# Designing a nanobody against a phage regulatory CII family protein

Target, a phage regulatory CII family protein from Desulfovibrionaceae: MRETVTRITQNMVLGARQSKWVAEQIGKPYPTMMRELNPYDQSAKLGADTLLEIMRVTRDISALEFMAKELGYQLAPVESRKASGLGEE

Starting nanobody, numbered sequentially along the chain: QVQLAESGGGLVQPGGSLRLSCSASGGDFEEYVMGWYRQAPGKQRELVASILNLLVLRTNYADSVKGRFTISRDNVEKRVYLEMNNLKPEDTAVYYCNAGNPSVSYWGQGTQVTVSS

Predicted starting complex, target first:
């Protein structure tokens, strides 16, 4: 079975103990999110914006890493911990 | 393990305002998506607002409260706030603070908000 962005993203959410919580945070009904994450559901597809929100909420970027490797790139984090608390410790 | 305590609930007339506060202790406060949920009698608990601390703060609101409620967080004091304006009787509920990630949620004990003339 070939790896896909959709399958990897499905595994990210199914590995969560609170998959319904993930759907809540991205503002999407749980059944809708799970249909979009099913790589065999031809009537629902995972959108790029939904993928991004899932990675944000889960803090799991496995799908992005896969995409980068498929294109011959690797990822490096930005120095970001202070950006959201600029001028704070 | 995170402990959460809500305050700021009360009785208010329609059109009024309240500010809820939630203090957090224990755990790594910045790692959680912080949120406010509410539960009215006979209804399921619903997400009202959440705030994610990544590169920038990201917020999400239930449609029923957009434009009226504002969530914010103070990572130094480990507090989360819900500013509630133009309150309506349908906003009457117990409001709960939540600290969550894909694996776990921690909940406060709740604070009652009653909007009634």
């Amino acid at each position: 079975m070939r790896e896909t962005v959709t399958r990897i993203t499905q595994n990210m959410v199914l590995g969560a103990r609170q998959s319904k919580w993930v759907a809540e945070q991205i503002g999407k009904p749980y059944p809708t999110m799970m249909r979009e994450l099913n790589p065999y559901d031809q009537s629902a597809k995972l959108g790029a914006d939904t993928l991004l929100e899932i990675m944000r909420v889960t803090r799991d970027i496995s799908a992005l890493e896969f995409m980068a490797k498929e294109l011959g790139y690797q990822l490096a984090p930005v120095e970001s911990r202070k950006a959201s608390g600029l001028g704070e410790e | 393990q995170v402990q959460l305590a809500e305050s700021g609930g009360g009785l208010v007339q329609p059109g009024g305002s309240l500010r809820l506060s939630c203090s957090a202790s224990g755990g790594d406060f910045e790692e959680y998506v912080m949120g406010w949920y509410r539960q009215a009698p006979g209804k399921q608990r619903e997400l009202v607002a959440s705030i994610l601390n990544l590169l920038v703060l990201r917020t999400n609101y239930a449609d029923s409260v957009k434009g009226r409620f504002t969530i914010s967080r103070d990572n130094v004091e480990k507090r989360v706030y819900l500013e509630m304006n133009n309150l309506k009787p349908e906003d009457t509920a117990v409001y709960y603070c939540n600290a969550g990630n894909p694996s776990v949620s921690y909940w406060g004990q709740g604070t009652q908000v009653t909007v009634s003339s």

All structures and outcomes here are model-based predictions, and none has been tested experimentally.

## Trial 1: Leu55Arg/Ser105Val

With Leu55Arg/Ser105Val, predicted affinity improves over the starting design. In the binder's CDR2, Leu55 packs against target Val78, whereas arginine hydrogen-bonds to that residue's backbone and lies against Glu79. In CDR3, Val105 trades serine's hydrogen bond to target Gln18 for packing on Gln18 and Trp21, an aromatic surface suited to a nonpolar partner. Binder Asn98 gains a hydrogen bond to Trp21, while Asn60 and Asn101 lose theirs to the target. Either swap could be responsible, and both enter the reference, the best design so far.

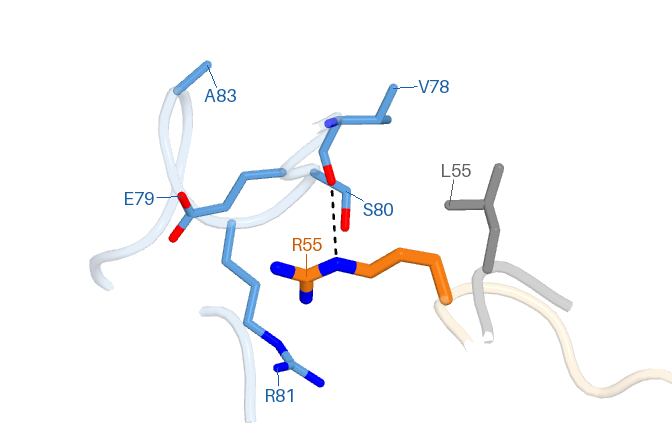
Leu55Arg near target Val78 and Glu79, with the old side chain gray, the new one orange and target residues blue. In every panel, a dashed line is a polar contact in that particular model; the text goes by what most predictions agree on, which may be fewer bonds.

## Trial 2: Gly100Met/Val105Phe

Gly100Met/Val105Phe is predicted to weaken binding greatly. In the reference, CDR3 Gly100 only grazes target Trp21, while Val105 rests against it. The variant has no reliable binding pose, so crowding by the larger side chains is only an inference. The reference stays.

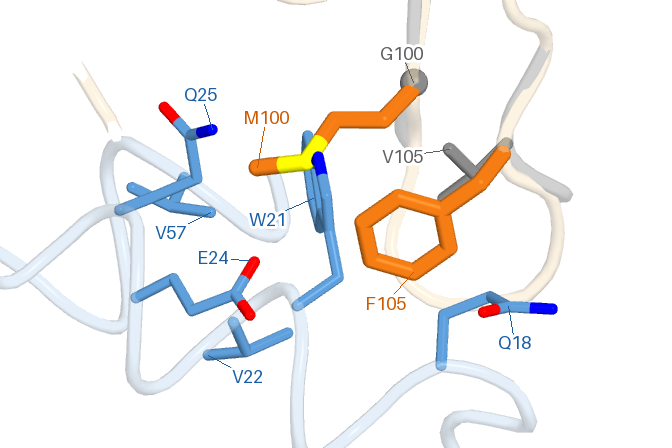
Gly100Met/Val105Phe overlaid on the reference pose, near target Gln18, Trp21 and Gln25.

## Trial 3: Asn53Asp/Gly100Trp

The Asn53Asp/Gly100Trp variant is expected to bind far worse and is discarded. CDR2 Asn53 normally hydrogen-bonds to target Arg59 through its backbone, which aspartate could also do. The variant cannot be placed with confidence, but a second failure involving Gly100 suggests little room beside target Trp21.

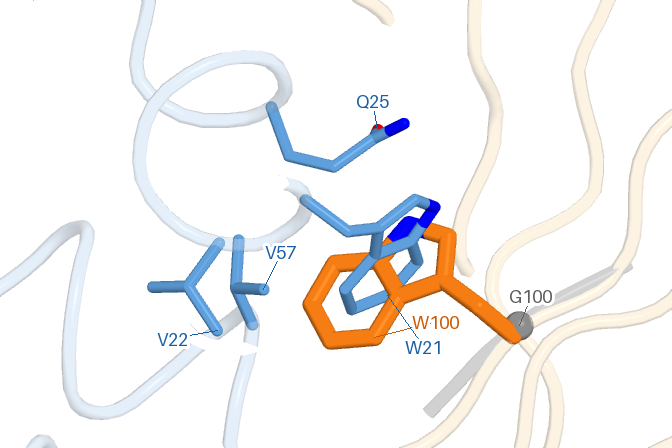
Gly100Trp overlaid on the reference pose, near target Trp21, Gln25 and Val57.

## Trial 4: Leu52Ile/Arg55Asn

With Leu52Ile/Arg55Asn, predicted affinity is roughly maintained. In CDR2, Ile52 packs on target Arg56 and Val57 just as leucine does. Asn55 touches target Val78 but lacks arginine's hydrogen bond, while binder Asn60 regains its bond to the target Gln25 backbone. These exchanges appear neutral, and the reference stays.

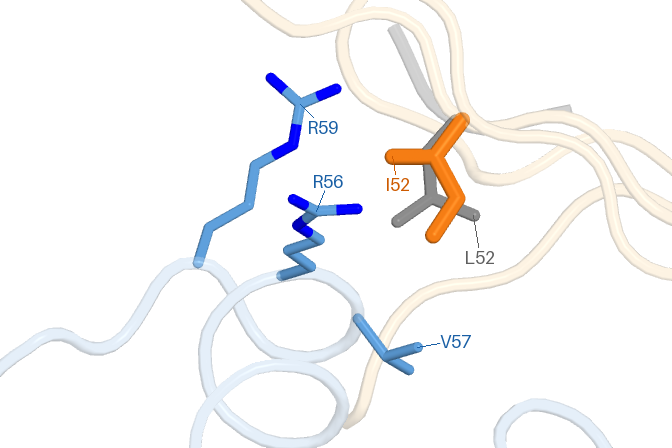
Leu52Ile beside target Arg56, Val57 and Arg59.

## Trial 5: Arg55Gly/Arg58Ile

Arg55Gly/Arg58Ile leaves modelled binding about the same, so neither swap is kept. Gly55 gives up the contacts with target Val78 and Glu79, suggesting that they are dispensable. CDR2 Arg58 forms a salt bridge with target Glu53 but also lies near the positive Arg56. Isoleucine still packs on Arg56 and removes both attraction and repulsion, which may cancel.

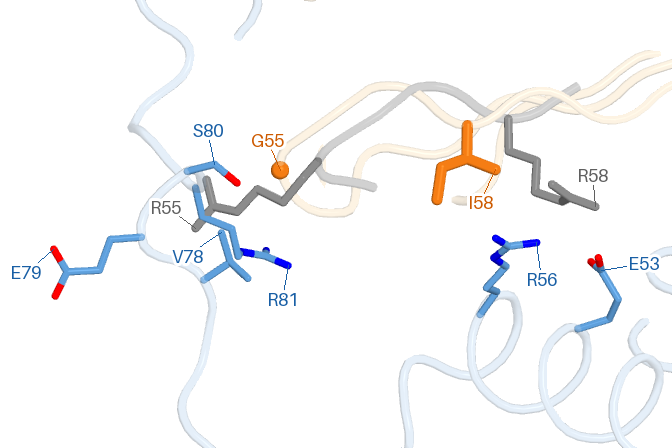
Arg55Gly/Arg58Ile near target Glu53, Arg56, Val78 and Glu79.

## Trial 6: Ser103Gly/Val105Pro

The Ser103Gly/Val105Pro variant is predicted to bind much worse and is dropped. CDR3 Ser103 only brushes target Arg17 and Gln18, while Val105 packs on Gln18 and Trp21. No dependable pose emerges; glycine's flexibility and proline's constrained backbone may distort the loop.

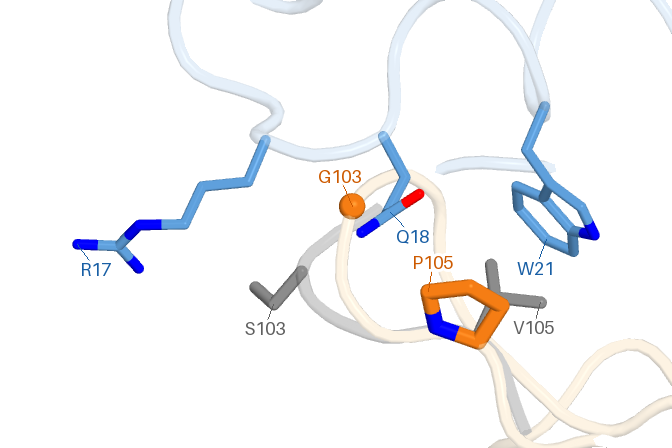
Ser103Gly/Val105Pro overlaid on the reference pose, near target Arg17, Gln18 and Trp21.

## Trial 7: Ser50Asn/Val56Ile

With Ser50Asn/Val56Ile, computed affinity rises. CDR2 Ser50 hydrogen-bonds to Gln25 on a target helix, and asparagine's longer amide side chain reaches both the side chain and backbone of that residue. Nearby, Ile56 just reaches target Arg81, where valine has no steady contact. The added hydrogen bond is the likelier cause, though it is not isolated. Both swaps join the reference.

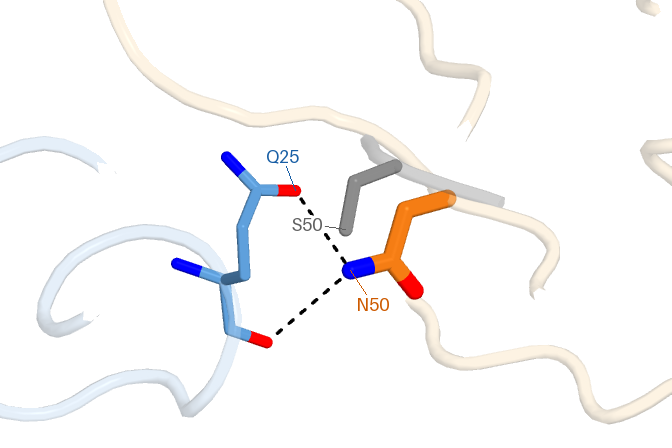
Ser50Asn beside target Gln25.

## Trial 8: Glu30Gln/Ser103Pro

Glu30Gln/Ser103Pro is predicted to weaken binding. CDR1 residue 30 loses its faint contact with target Arg59. Pro103 gains a backbone hydrogen bond to target Gln18, but the pose shifts. Binder Pro102, despite extra packing, loses its backbone bonds to target Arg17 and Gln18, and Asn53 loses its bond to Arg59. The losses probably outweigh the gains, and the reference stays.

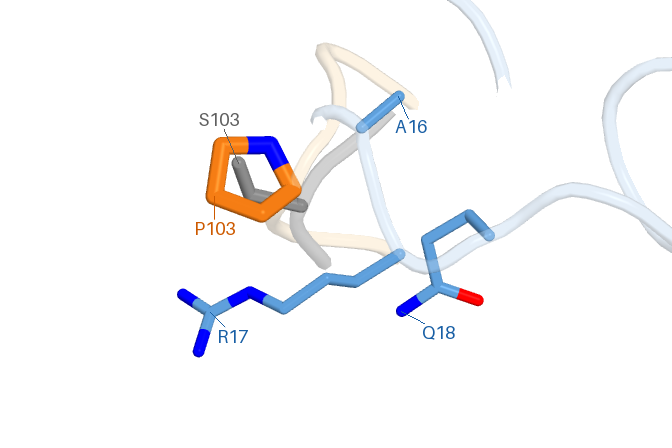
Ser103Pro beside target Ala16, Arg17 and Gln18.

## Trial 9: Asn50Thr/Pro102Glu

The Asn50Thr/Pro102Glu variant is expected to bind far worse and is set aside. In the reference, Asn50 holds target Gln25, while CDR3 Pro102 pairs with the backbone of target Arg17 and Gln18 and packs on Thr58. The new pose is uncertain, but threonine is shorter than asparagine, and glutamate lacks proline's rigid nonpolar ring.

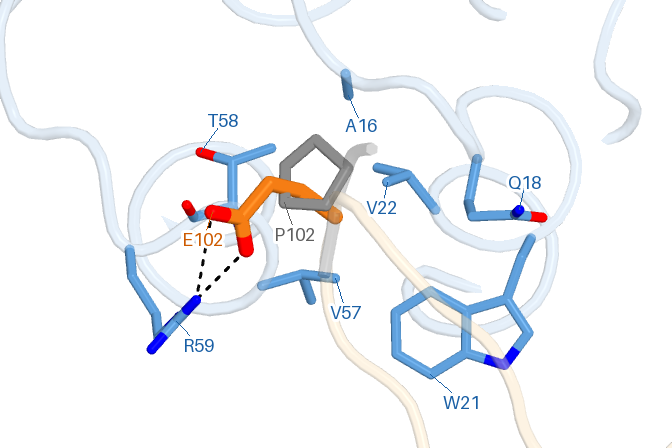
Pro102Glu near target Ala16, Gln18, Trp21 and Thr58.

## Trial 10: Val33Leu/Thr59Ser

With Val33Leu/Thr59Ser, predicted affinity falls, and the reference stays. CDR1 Val33 packs on target Trp21, and leucine extends this to Gln25 and Val57. Binder position 59 has no steady target contact either way. The contacts do not explain the decline, a reminder that touching more residues need not mean fitting better.

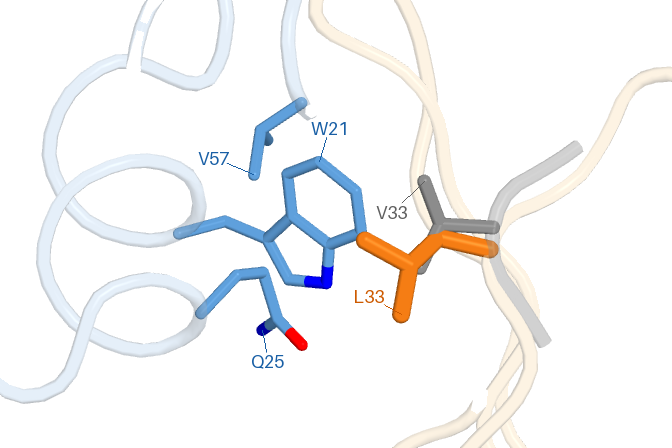
Val33Leu among target Trp21, Gln25 and Val57.

## Trial 11: Asn50Ser/Asn101Thr

Asn50Ser/Asn101Thr weakens modelled binding and is not retained. Serine keeps a hydrogen bond to target Gln25 but loses the one to its backbone. CDR3 Thr101, like asparagine, only skims target Gln18 and Trp21. A new salt bridge between framework Arg45 and target Glu24 does not rescue the variant, which supports the inference that Asn50 matters.

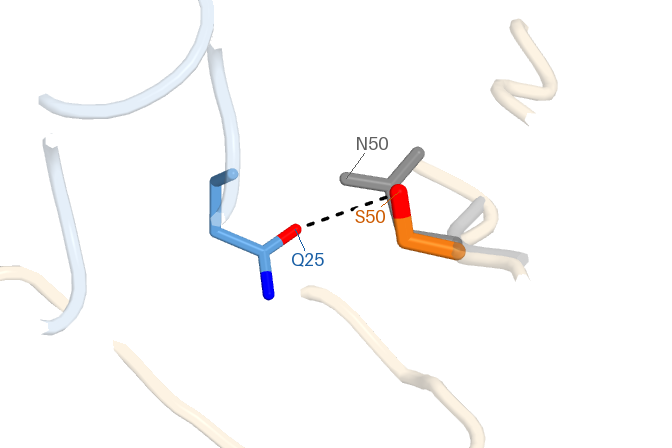
Asn50Ser beside target Gln25.

## Trial 12: Gly100Asp/Asn101Asp

The Gly100Asp/Asn101Asp variant is predicted to bind much worse, with no trustworthy pose, and is discarded. Both original residues lightly touch target Trp21, a poor partner for carboxylates. Since methionine and tryptophan variants also fare badly, position 100 may need glycine's small size or backbone freedom.

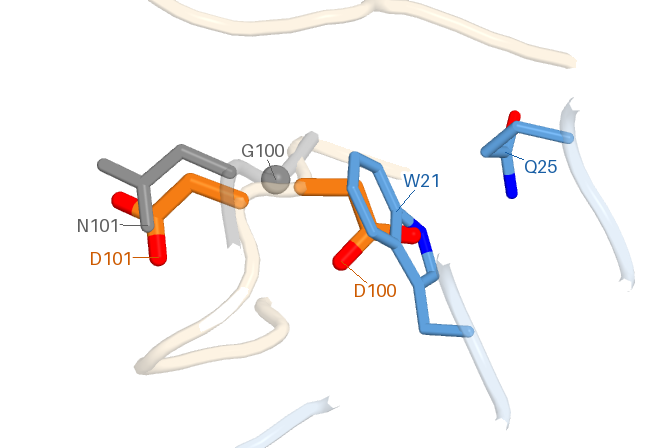
Gly100Asp/Asn101Asp overlaid on the reference pose, near target Trp21 and Gln25.

## Trial 13: Val33Leu/Asn98Asp

With Val33Leu/Asn98Asp, computed affinity drops sharply. Leu33 again reaches target Gln25 and Val57, and CDR3 Asp98 preserves the hydrogen bond to Trp21. However, the pose shifts and binder Leu52 loses contact with Val57. The decline exceeds that of the earlier Leu33 variant, perhaps because burying aspartate's charge is costly. The reference stays.

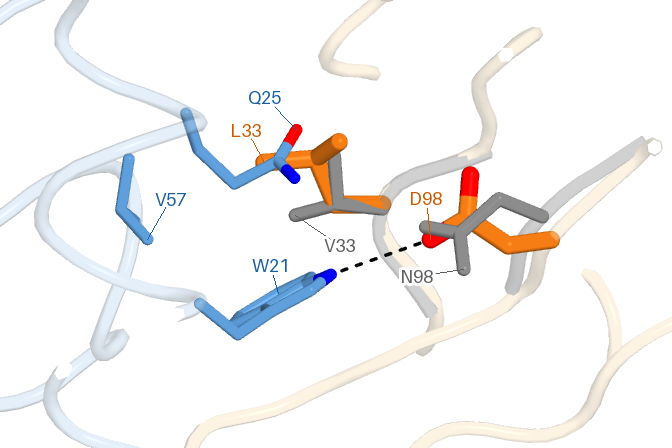
Val33Leu/Asn98Asp near target Trp21, Gln25 and Val57.

## Trial 14: Asn101Trp/Ser103Thr

Asn101Trp/Ser103Thr is predicted to weaken binding severely and is dropped. The original residues flank binder Pro102 and make only glancing contact with target Arg17, Gln18 and Trp21. Added bulk may disturb this stretch of CDR3, although the pose is too uncertain to tell.

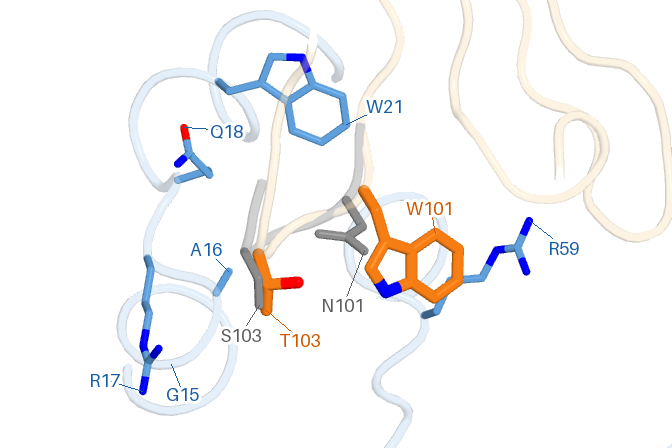
Asn101Trp/Ser103Thr near target Arg17, Gln18 and Trp21.

## Trial 15: Asn53Tyr/Leu54Ala

The Asn53Tyr/Leu54Ala variant is expected to bind better. In place of asparagine's backbone bond to target Arg59, Tyr53 packs on Val57 and Arg59 and hydrogen-bonds to the Val57 backbone. A ring tipped with a hydroxyl suits this mixed surface. Ala54 gives up leucine's packing on target Arg56 and Arg59, possibly making room. The pose shifts, and binder Pro102 gains contact with target Ala16. The pair enters the reference together.

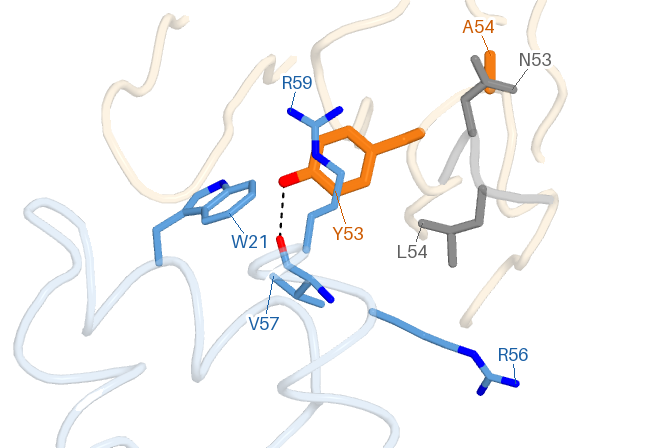
Asn53Tyr/Leu54Ala near target Arg56, Val57 and Arg59.

## Trial 16: Asn50Thr/Pro102Val

With Asn50Thr/Pro102Val, predicted affinity falls steeply, so the reference stays. Val102 reproduces proline's contacts, but Thr50 scarcely reaches target Gln25 and forms neither of asparagine's hydrogen bonds. Binder Leu47 also loses contact with Gln25, and Asn98 its bond to Trp21. Position 50 is the likelier cause, although lost proline rigidity may contribute.

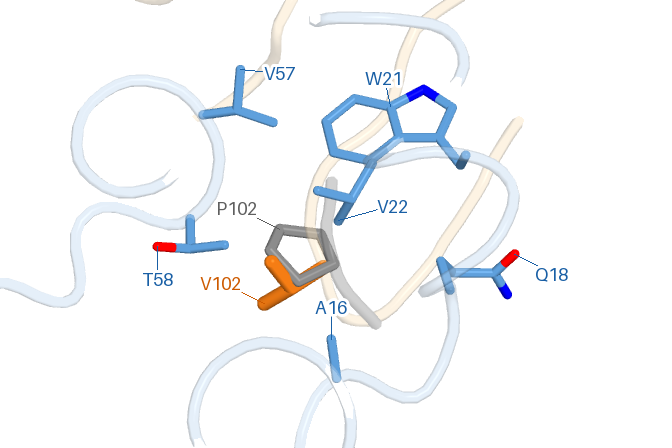
Pro102Val near target Ala16, Gln18, Trp21 and Thr58.

## Trial 17: Tyr53Ile/Ser103Gln

Tyr53Ile/Ser103Gln is predicted to weaken binding and is not kept. Isoleucine still packs on target Arg59 but loses both the packing and the hydrogen bond at Val57. Binder Arg55 also comes near the like-charged Arg59. Gln103 gains hydrogen bonds to the backbone of target Gly15 and Arg17, apparently too little to compensate.

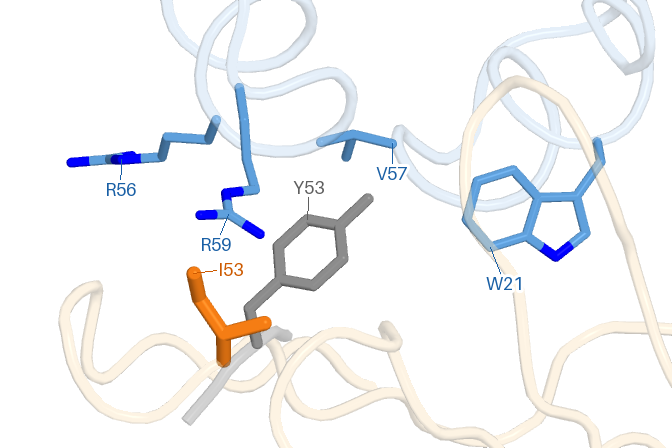
Tyr53Ile near target Arg56, Val57 and Arg59.

## The resulting design

The best design, from trial 15, carries Ser50Asn/Asn53Tyr/Leu54Ala/Leu55Arg/Val56Ile/Ser105Val. Its interface is modelled with confidence, and it is predicted to bind far better than the starting nanobody.

Final sequence: QVQLAESGGGLVQPGGSLRLSCSASGGDFEEYVMGWYRQAPGKQRELVANILYARILRTNYADSVKGRFTISRDNVEKRVYLEMNNLKPEDTAVYYCNAGNPSVVYWGQGTQVTVSS

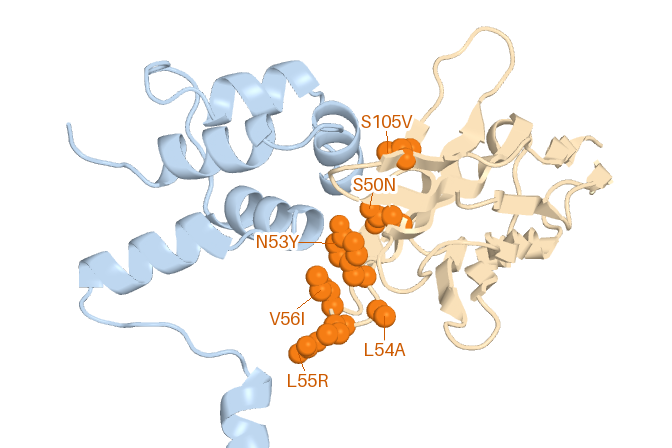
The final complex, with the target pale blue, the binder pale orange and the changed side chains as orange spheres.

## What this target wants from a binder

Because the swaps come in pairs, individual preferences remain inferences. Around target Trp21, the predictions favor compact nonpolar residues at binder positions 33 and 105, with neutral Asn98 supplying a hydrogen bond. Target Glu24 and Gln25 take polar partners: framework Tyr37 bonds to both, and Asn50 engages the side chain and backbone of Gln25, while Leu47 packs against it. The target loop from Ala16 to Gln18 pairs with CDR3 at Pro102.

Near target Val57 and Arg59, the predictions favor Tyr53 alongside a small Ala54, with binder Glu31 forming a salt bridge to Arg59. Binder Leu52, Ile56 and Arg58 pack on target Arg56. Positions 52 and 58 appear to tolerate isoleucine, and position 55 accepts varied side chains.

The predictions disfavor any tested replacement of Gly100 or Pro102, serine or threonine at 50, leucine at 33, added negative charge in CDR3, and swaps that bulk up or reshape that loop.